Designing an antibody against a putative Fis-like DNA-binding protein

We start with an antibody Fv that sits across the helices and a connecting loop of its target, a putative Fis-like DNA-binding protein from Gammaproteobacteria. The structures and outcomes here all come from a structural model, so they are plausible predictions that remain unmeasured.

Target: MNAKVTPIIAGDTSGSEATRLKQCVREELDNYFATLDGEQPCDLHKLVMCEVEEALIRYLMEYCQENQSRVAAYLGLNRGTLRKRLMDYSISAS

Starting design: VH: EVQLVESGGGLVQPGGSLRLSCAASGFTFNRYRIHWVRQAPGKGLEWVASILSRIDSTYYADSVKGRFTISADTSKNTAYLQMNSLRAEDTAVYYCARAPFPFFRPPRYGFDYWGQGTLVTVSS VL: DIQMTQSPSSLSASVGDRVTITCRASQSISDRLAWYQQKPGKAPKLLIYSASTLQSGVPSRFSGSRSGTDFTLTISSLQPEDFATYYCQQYRSSLWTFGQGTKVEIK

Here is the predicted structure of the unmutated complex.
């Protein structure tokens, strides 16, 4: 596993309906905006989505023992799309 | 060791095209924004274009918009500058440079490594 | 567009002199300013980033400062290897503009 991911158990989020994943995104964004020092962010949608997607694909590549067809099937992506993501994220496929 | 190596420069007639390459090594390519900067003979530095390949984020100077296209092949750790409709004022040494792009942090760094440049001459 | 105006365009100085180069941004860029040194036939070299942070391996005689939109590069005691052209560059906006340069020549 190339990214550190904490499994989330249903009902584990304290005092809210937010999942652990939503809490992590909020916490990371709070820290990021605090460090911007008033500067306007750029590309934020792509930046956040790419971080989550890379972690997901790295996890499944390990879980599926690098079987790209199974990873694509689990993700609901076609294999061409998966292959492009693997290149974009520098994920080894051998 | 960090290296950036430009190639593809040469002599071209006005209206012609060239493609420059910037081959990178010694660092994680998709964590850096790659920039093209040019310098006409006897003149100052002019930023041209940049790419962050991880999210396909590109920017262009007004002087080259619509004529130049920056791209990257992450599997080859290489950025490209496709230059079309070339003009005499595009004559310059073209440098490739990198800047760190710390995700979820503001950019606090300049261009820490540069290539040695490749000469483009646009002349009839 | 953020314009960067450097002054002077050139100066002559002797070894040991204190040299000051200024750069003014047309609007606020916070501390998102870098200084570069370029010698003839060579690529630029990063000296200072974030207005005042010295790049690794750069001699401590180089320093940078900021007052509002005015930025200053100072060489406290000019050395023979410091005769070069110096550029400021903003990186707050997505356009990464350079100043026009300051040539430092031997007197």
């Amino acid at each position: 596993m190339n990214a550190k991911v904490t499994p989330i158990i249903a009902g584990d989020t304290s005092g809210s309906e937010a999942t652990r994943l939503k809490q992590c995104v909020r916490e990371e964004l709070d820290n990021y905006f605090a460090t911007l020092d008033g500067e306007q962010p750029c590309d934020l949608h792509k930046l956040v989505m790419c971080e989550v997607e890379e972690a997901l694909i790295r996890y499944l590549m390990e879980y599926c023992q690098e079987n790209q067809s199974r990873v694509a099937a689990y993700l609901g992506l076609n294999r061409g799309t998966l292959r492009k993501r693997l290149m974009d994220y520098s994920i080894s496929a051998s | 060791e960090v290296q950036l190596v430009e190639s593809g420069g040469g002599l071209v007639q006005p209206g012609g095209s060239l493609r420059l390459s910037c081959a990178a090594s010694g660092f994680t390519f998709n964590r850096y924004r790659i920039h093209w900067v040019r310098q006409a003979p006897g003149k100052g530095l002019e930023w041209v274009a940049s790419i962050l390949s991880r999210i396909d984020s590109t920017y262009y100077a007004d002087s080259v918009k619509g004529r130049f296209t920056i791209s990257a092949d992450t599997s080859k750790n290489t950025a490209y500058l496709q230059m079309n409709s070339l003009r005499a004022e595009d004559t310059a040494v073209y440098y490739c440079a990198r800047a760190p792009f710390p995700f979820f942090r503001p950019p606090r760094y300049g261009f820490d490594y540069w290539g040695q440049g490749t000469l483009v001459t646009v002349s009839s | 567009d953020i314009q960067m105006t450097q002054s002077p365009s050139s100066l002559s100085a002797s070894v040991g002199d204190r040299v000051t180069i200024t750069c003014r941004a047309s609007q606020s860029i916070s501390d998102r300013l870098a200084w570069y040194q370029q010698k003839p036939g060579k690529a630029p070299k990063l000296l200072i980033y974030s207005a005042s942070t010295l790049q690794s391996g750069v001699p401590s005689r180089f320093s940078g400062s900021r007052s509002g939109t005015d930025f200053t590069l100072t060489i406290s005691s000019l050395q023979p290897e410091d005769f070069a052209t110096y550029y400021c560059q903003q990186y707050r906006s997505s356009l990464w503009t350079f100043g026009q340069g300051t040539k430092v020549e031997i007197k």

Numbering is sequential along each chain. Heavy-chain Ile55, Phe101, Phe103 and Phe104 gather around target Leu47, and acidic residues flank this hydrophobic patch. Heavy-chain Arg54 forms salt bridges with target Glu51 and Glu54, while heavy-chain Ser57 and Tyr59 hydrogen-bond to target Asp43. Light-chain Arg32 and Arg92 pair with Glu39 in the target's loop. Each variant is made from, and compared with, the best design so far, which we call the working design.

1. With histidine in place of heavy-chain Pro107, in CDR-H3, predicted affinity holds about level. Both residues only graze target Glu39. Nearby, heavy-chain Pro106 gains contact with target Tyr32 and heavy-chain Phe104 loses target Glu51, among shifts that bring no net benefit. We keep proline.

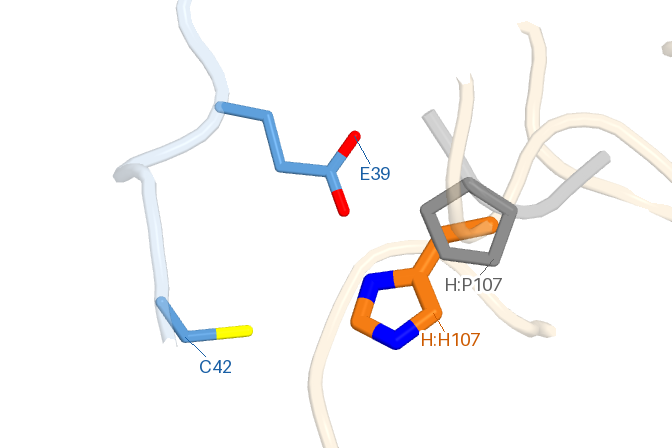
Histidine (orange) in place of heavy-chain Pro107 (gray), with target Glu39 and Cys42 in blue. Each close-up shows one of several predicted models, with close polar atoms joined by dashes; the text follows the consensus of the predictions, so the two can differ.

2. Threonine in place of heavy-chain Pro107 has an essentially neutral predicted effect. Unlike proline, threonine has a backbone NH and a hydroxyl, and it hydrogen-bonds to target Glu39 through both backbone and side chain. These bonds may do little more than replace bonds to water. Proline stays.

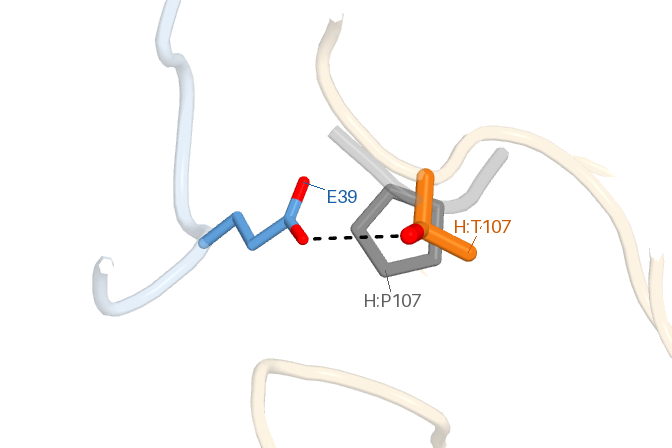
Threonine in place of heavy-chain Pro107, with target Glu39.

3. Asparagine in place of heavy-chain Arg54, in CDR-H2, is predicted to destabilize the complex. Arginine pairs with target Glu51 and Glu54 and rests against target Tyr89. The variant cannot be placed reliably, so we can only infer that a short polar side chain covers this surface poorly. We retain arginine.

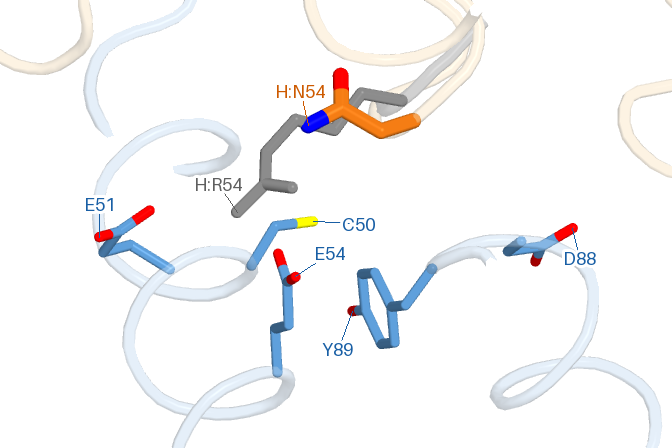
Asparagine in place of heavy-chain Arg54, with target Glu51, Glu54 and Tyr89.

4. Put phenylalanine in place of heavy-chain Arg54, and the modelled interface fares about the same. The salt bridges go, but the ring lies against target Cys50, Glu51, Glu54 and Tyr89. Broad packing can apparently stand in for charge here. With nothing gained, the working design keeps arginine.

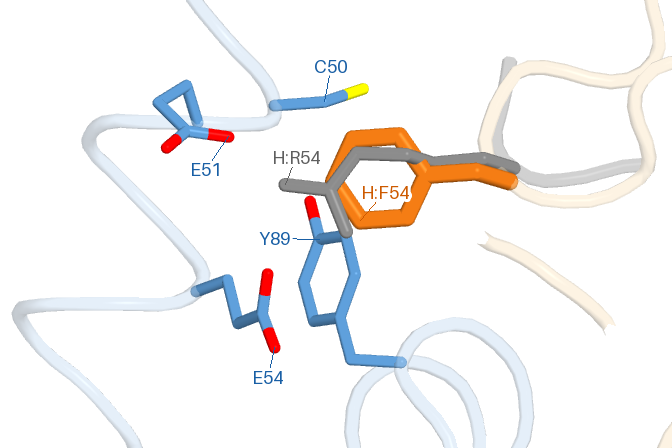
Phenylalanine in place of heavy-chain Arg54, with target Cys50, Glu51, Glu54 and Tyr89.

5. With leucine in place of heavy-chain Phe104, in CDR-H3, predicted affinity rises sharply. Phenylalanine touches target Tyr32, Leu47, Val48 and Glu51. Of these, leucine keeps Tyr32 and Val48, and it adds target Glu28. Its neighbour, heavy-chain Phe103, trades target Leu47 for Val48. The smaller, branched side chain probably lets the loop settle more comfortably against the helices. This swap enters the working design.

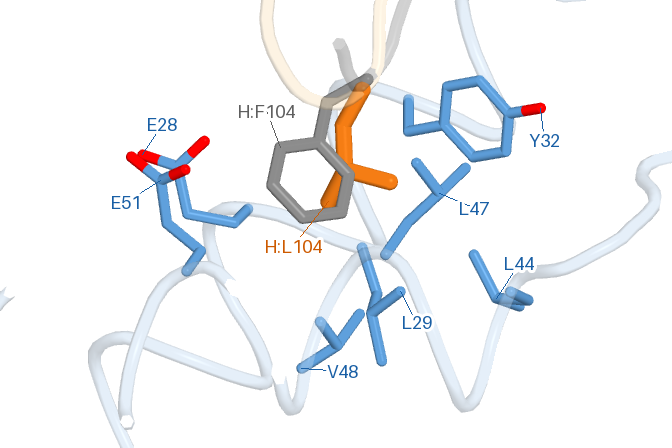
Leucine in place of heavy-chain Phe104, with target Glu28, Tyr32, Leu47, Val48 and Glu51.

6. Leucine in place of heavy-chain Arg108, also in CDR-H3, leaves predicted affinity much as it was. In the working design, arginine hydrogen-bonds to the backbone of target Thr35, whereas leucine finds no lasting partner. That bond seems to contribute little. We do not take up the swap.

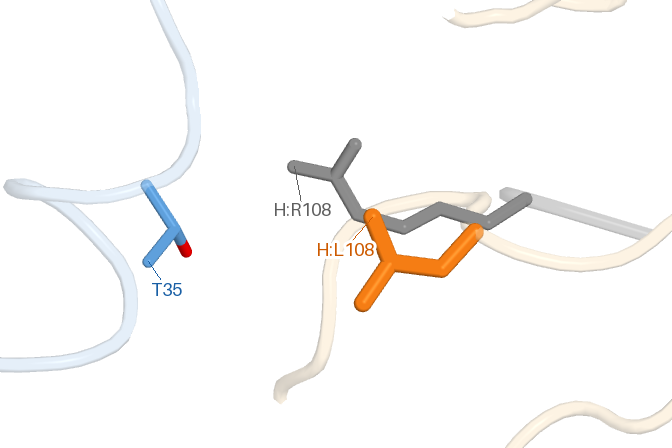
Leucine in place of heavy-chain Arg108, with target Thr35.

7. Phenylalanine in place of light-chain Arg92, in CDR-L3, is expected to enhance affinity. By now the arginine hydrogen-bonds to the backbone of target Asp37 and leans on target Glu39 without its original salt bridge. The ring covers target Gly38 and Glu39, and heavy-chain Ser57 recovers its bond to target Asp43. Glycine leaves the backbone accessible, which may suit a flat aromatic face. We carry phenylalanine forward.

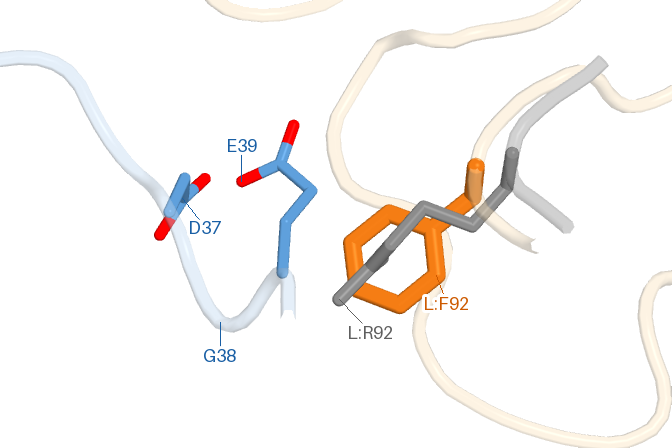
Phenylalanine in place of light-chain Arg92, with target Asp37, Gly38 and Glu39.

8. For phenylalanine in place of heavy-chain Tyr59, in CDR-H2, the predicted effect is negligible. Tyrosine now only brushes target Cys42 and Asp43, and phenylalanine brushes just the cysteine. The hydroxyl appears to have little work to do at this edge of the interface. Tyrosine remains.

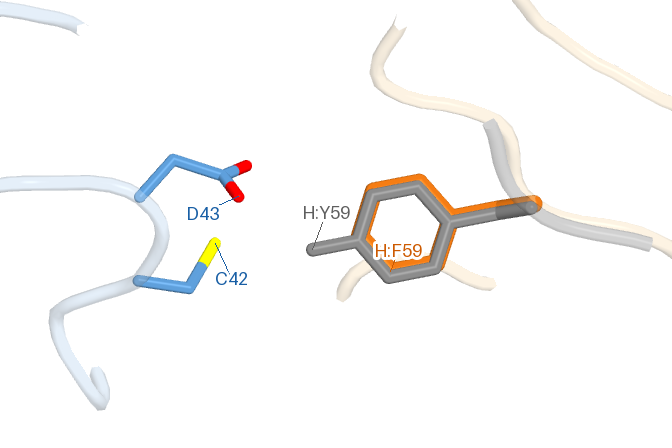
Phenylalanine in place of heavy-chain Tyr59, with target Cys42 and Asp43.

9. With glycine in place of heavy-chain Arg31, in CDR-H1, the modelled interface deteriorates. The working design's arginine forms salt bridges with target Glu51 and Glu54. Glycine makes no persistent contact, and heavy-chain Phe103 also loses target Val48. Positive charge reaching this acidic face of the helix probably matters, and we keep arginine.

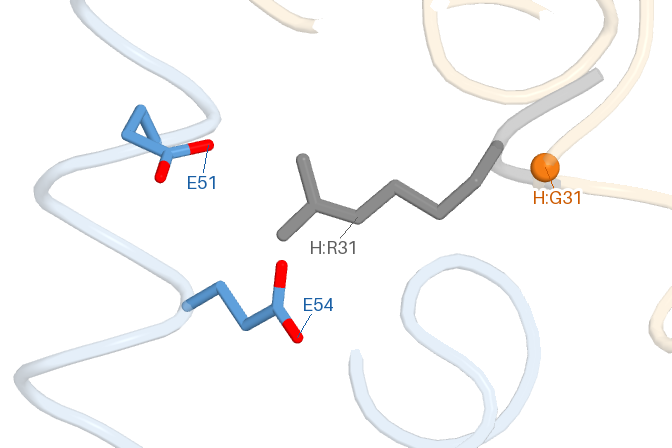
Glycine in place of heavy-chain Arg31, with target Glu51 and Glu54.

10. Tryptophan in place of heavy-chain Leu104 has a negative predicted effect. Leucine currently rests on target Glu28 and Tyr32, and tryptophan extends this to target Leu29 and Val48. However, heavy-chain Arg31 loses its salt bridge to target Glu51. The bulky ring may win its extra contact by disturbing the surrounding fit. Leucine stays.

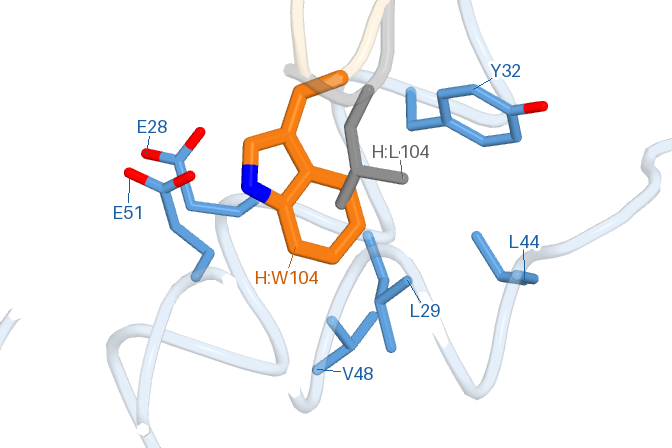
Tryptophan in place of heavy-chain Leu104, with target Glu28, Leu29, Tyr32, Val48 and Glu51.

11. Glycine in place of heavy-chain Ile55, in CDR-H2, is expected to reduce affinity greatly. Isoleucine nestles among target Asp43, Lys46, Leu47 and Cys50. No dependable arrangement emerges for the variant, so its contacts are unknown, but removing the side chain likely takes away a hydrophobic anchor and loosens the loop. We keep isoleucine.

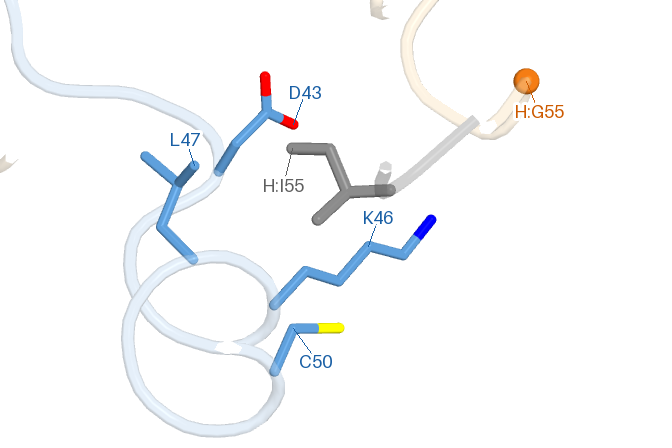
Glycine in place of heavy-chain Ile55, laid onto the earlier design's pose, with target Asp43, Lys46, Leu47 and Cys50.

12. With leucine in place of heavy-chain Ile55, predicted affinity falls. Leucine holds target Lys46 and Leu47 but lets go of Asp43 and Cys50, and heavy-chain Ser57 loses its bond to target Asp43. New contacts, including a salt bridge from heavy-chain Asp56 to target Lys46, do not compensate. Since these side chains are isomers, shape is the likely difference. Isoleucine remains.

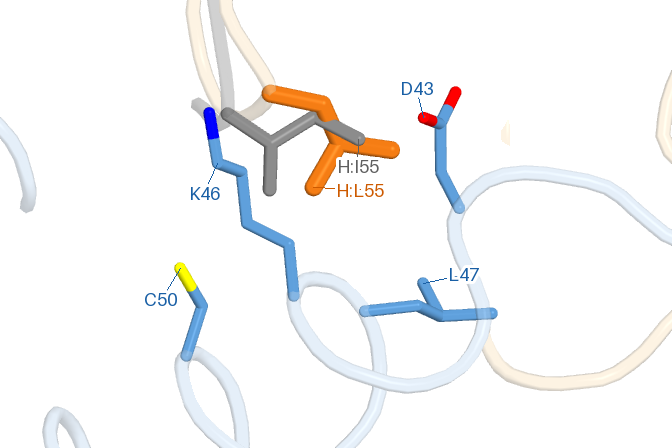
Leucine in place of heavy-chain Ile55, with target Asp43, Lys46, Leu47 and Cys50.

13. Valine in place of light-chain Arg32, in CDR-L1, is predicted to destabilize the complex severely. Arginine forms a salt bridge with target Glu39, which the short, uncharged valine scarcely reaches. Heavy-chain Arg108 picks up a salt bridge to that glutamate without repairing the loss, suggesting that the placement of the charge matters. We retain arginine.

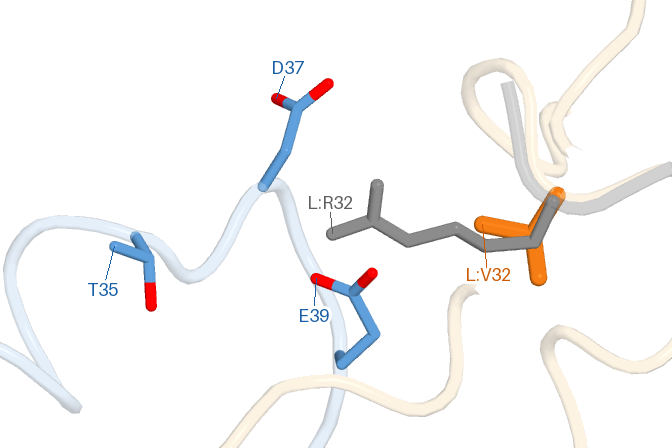
Valine in place of light-chain Arg32, with target Thr35, Asp37 and Glu39.

14. Put lysine in place of heavy-chain Ser57, in CDR-H2, and the modelled interface improves. Serine offers target Asp43 a hydrogen bond, whereas lysine lies along it and forms a salt bridge. This pairing of charges seems to outweigh the contact lost between heavy-chain Ile55 and target Cys50. Lysine joins the working design.

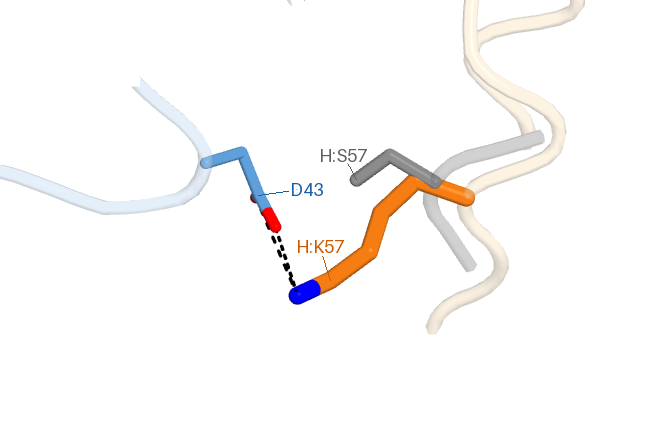
Lysine in place of heavy-chain Ser57, with target Asp43.

15. For tyrosine in place of heavy-chain Pro106, in CDR-H3, the predicted effect is negative. Proline sits on target Thr35. Tyrosine spreads onto target Leu36 and Glu39 as well, while heavy-chain Pro107 loses its contact with that glutamate. The contacts alone do not explain the result, though proline's rigidity may help shape the loop. We keep proline.

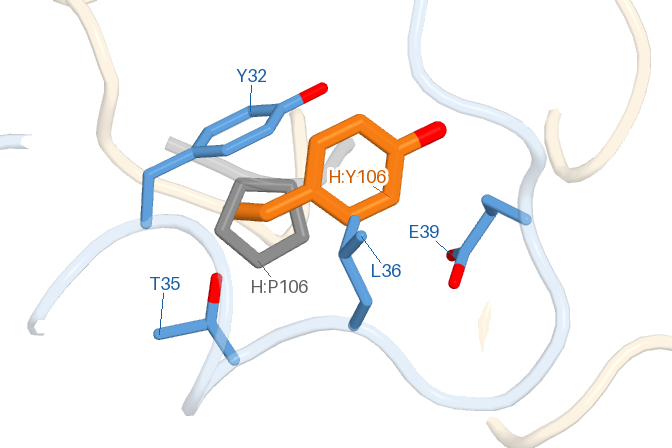
Tyrosine in place of heavy-chain Pro106, with target Thr35, Leu36 and Glu39.

16. With tyrosine in place of light-chain Phe92, predicted affinity hardly moves. The ring still covers target Gly38 and Glu39, and tyrosine adds hydrogen bonds to the backbone of target Asp37, Gly38 and Glu39. The cost of shedding water, or the lost contact between heavy-chain Phe103 and target Glu28, may offset them. Phenylalanine stays.

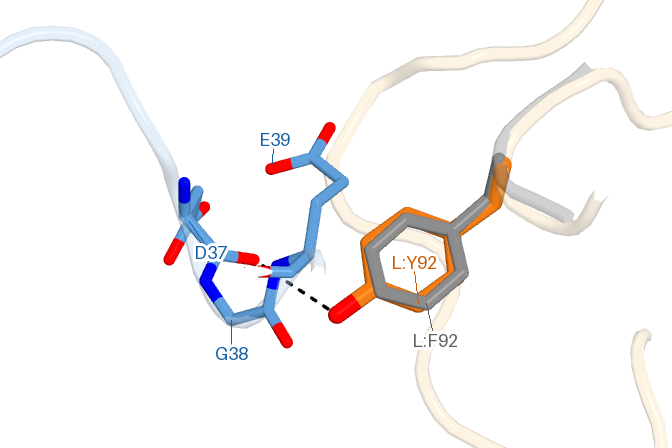
Tyrosine in place of light-chain Phe92, with target Asp37, Gly38 and Glu39.

17. Valine in place of heavy-chain Ile55 is expected to reduce affinity. Both side chains touch target Asp43, Lys46 and Leu47, but in the variant heavy-chain Lys57 loses its salt bridge to target Asp43. Being a carbon shorter, valine may fill the site less well and shift the loop. We retain isoleucine.

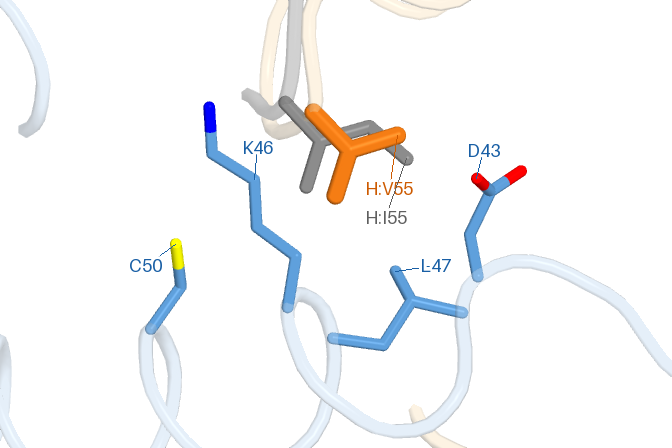
Valine in place of heavy-chain Ile55, with target Asp43, Lys46, Leu47 and Cys50.

The best design overall combines leucine in place of heavy-chain Phe104, phenylalanine in place of light-chain Arg92 and lysine in place of heavy-chain Ser57. Its interface is modelled with confidence, and its predicted affinity is far above that of the starting design.

Final design: VH: EVQLVESGGGLVQPGGSLRLSCAASGFTFNRYRIHWVRQAPGKGLEWVASILSRIDKTYYADSVKGRFTISADTSKNTAYLQMNSLRAEDTAVYYCARAPFPFLRPPRYGFDYWGQGTLVTVSS VL: DIQMTQSPSSLSASVGDRVTITCRASQSISDRLAWYQQKPGKAPKLLIYSASTLQSGVPSRFSGSRSGTDFTLTISSLQPEDFATYYCQQYFSSLWTFGQGTKVEIK

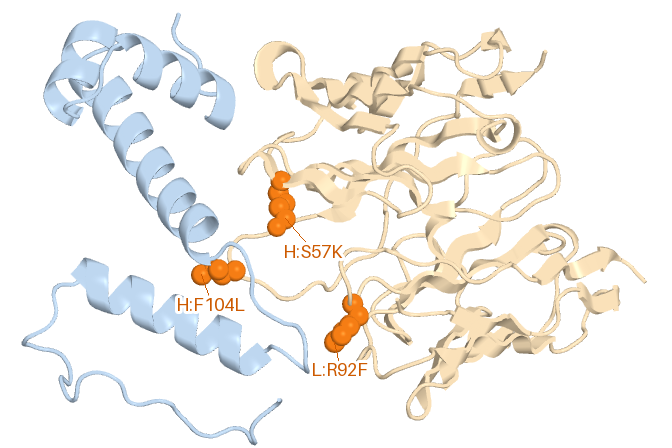
The whole final complex, with the target in pale blue, the antibody in pale orange and the side chains that differ from the start as orange spheres.

So what does this target want from a binder? On its helices, the predictions favor hydrophobic side chains of a particular size and shape. That means isoleucine at heavy-chain position 55, against target Asp43, Lys46 and Leu47, and leucine at heavy-chain position 104, against target Glu28 and Tyr32. Heavy-chain Phe101 and Phe103 complete this patch, though no variant tests them.

Around it, the predictions favor well-placed positive charges: light-chain Arg32 for target Glu39, heavy-chain Lys57 for target Asp43, and heavy-chain Arg31 for target Glu51 and Glu54. Heavy-chain position 54 appears to need a large side chain, with arginine and phenylalanine serving about equally. Light-chain position 92 does best with an aromatic ring, phenylalanine or tyrosine, over target Gly38 and Glu39.

Above all, the predictions argue against stripping the side chain from heavy-chain Ile55 or the charge from light-chain Arg32. They also disfavor even close relatives of that isoleucine, and aromatic bulk at heavy-chain positions 104 and 106. Extra hydrogen bonds to the target's loop bring no predicted gain in these variants, so fit and charge placement come first.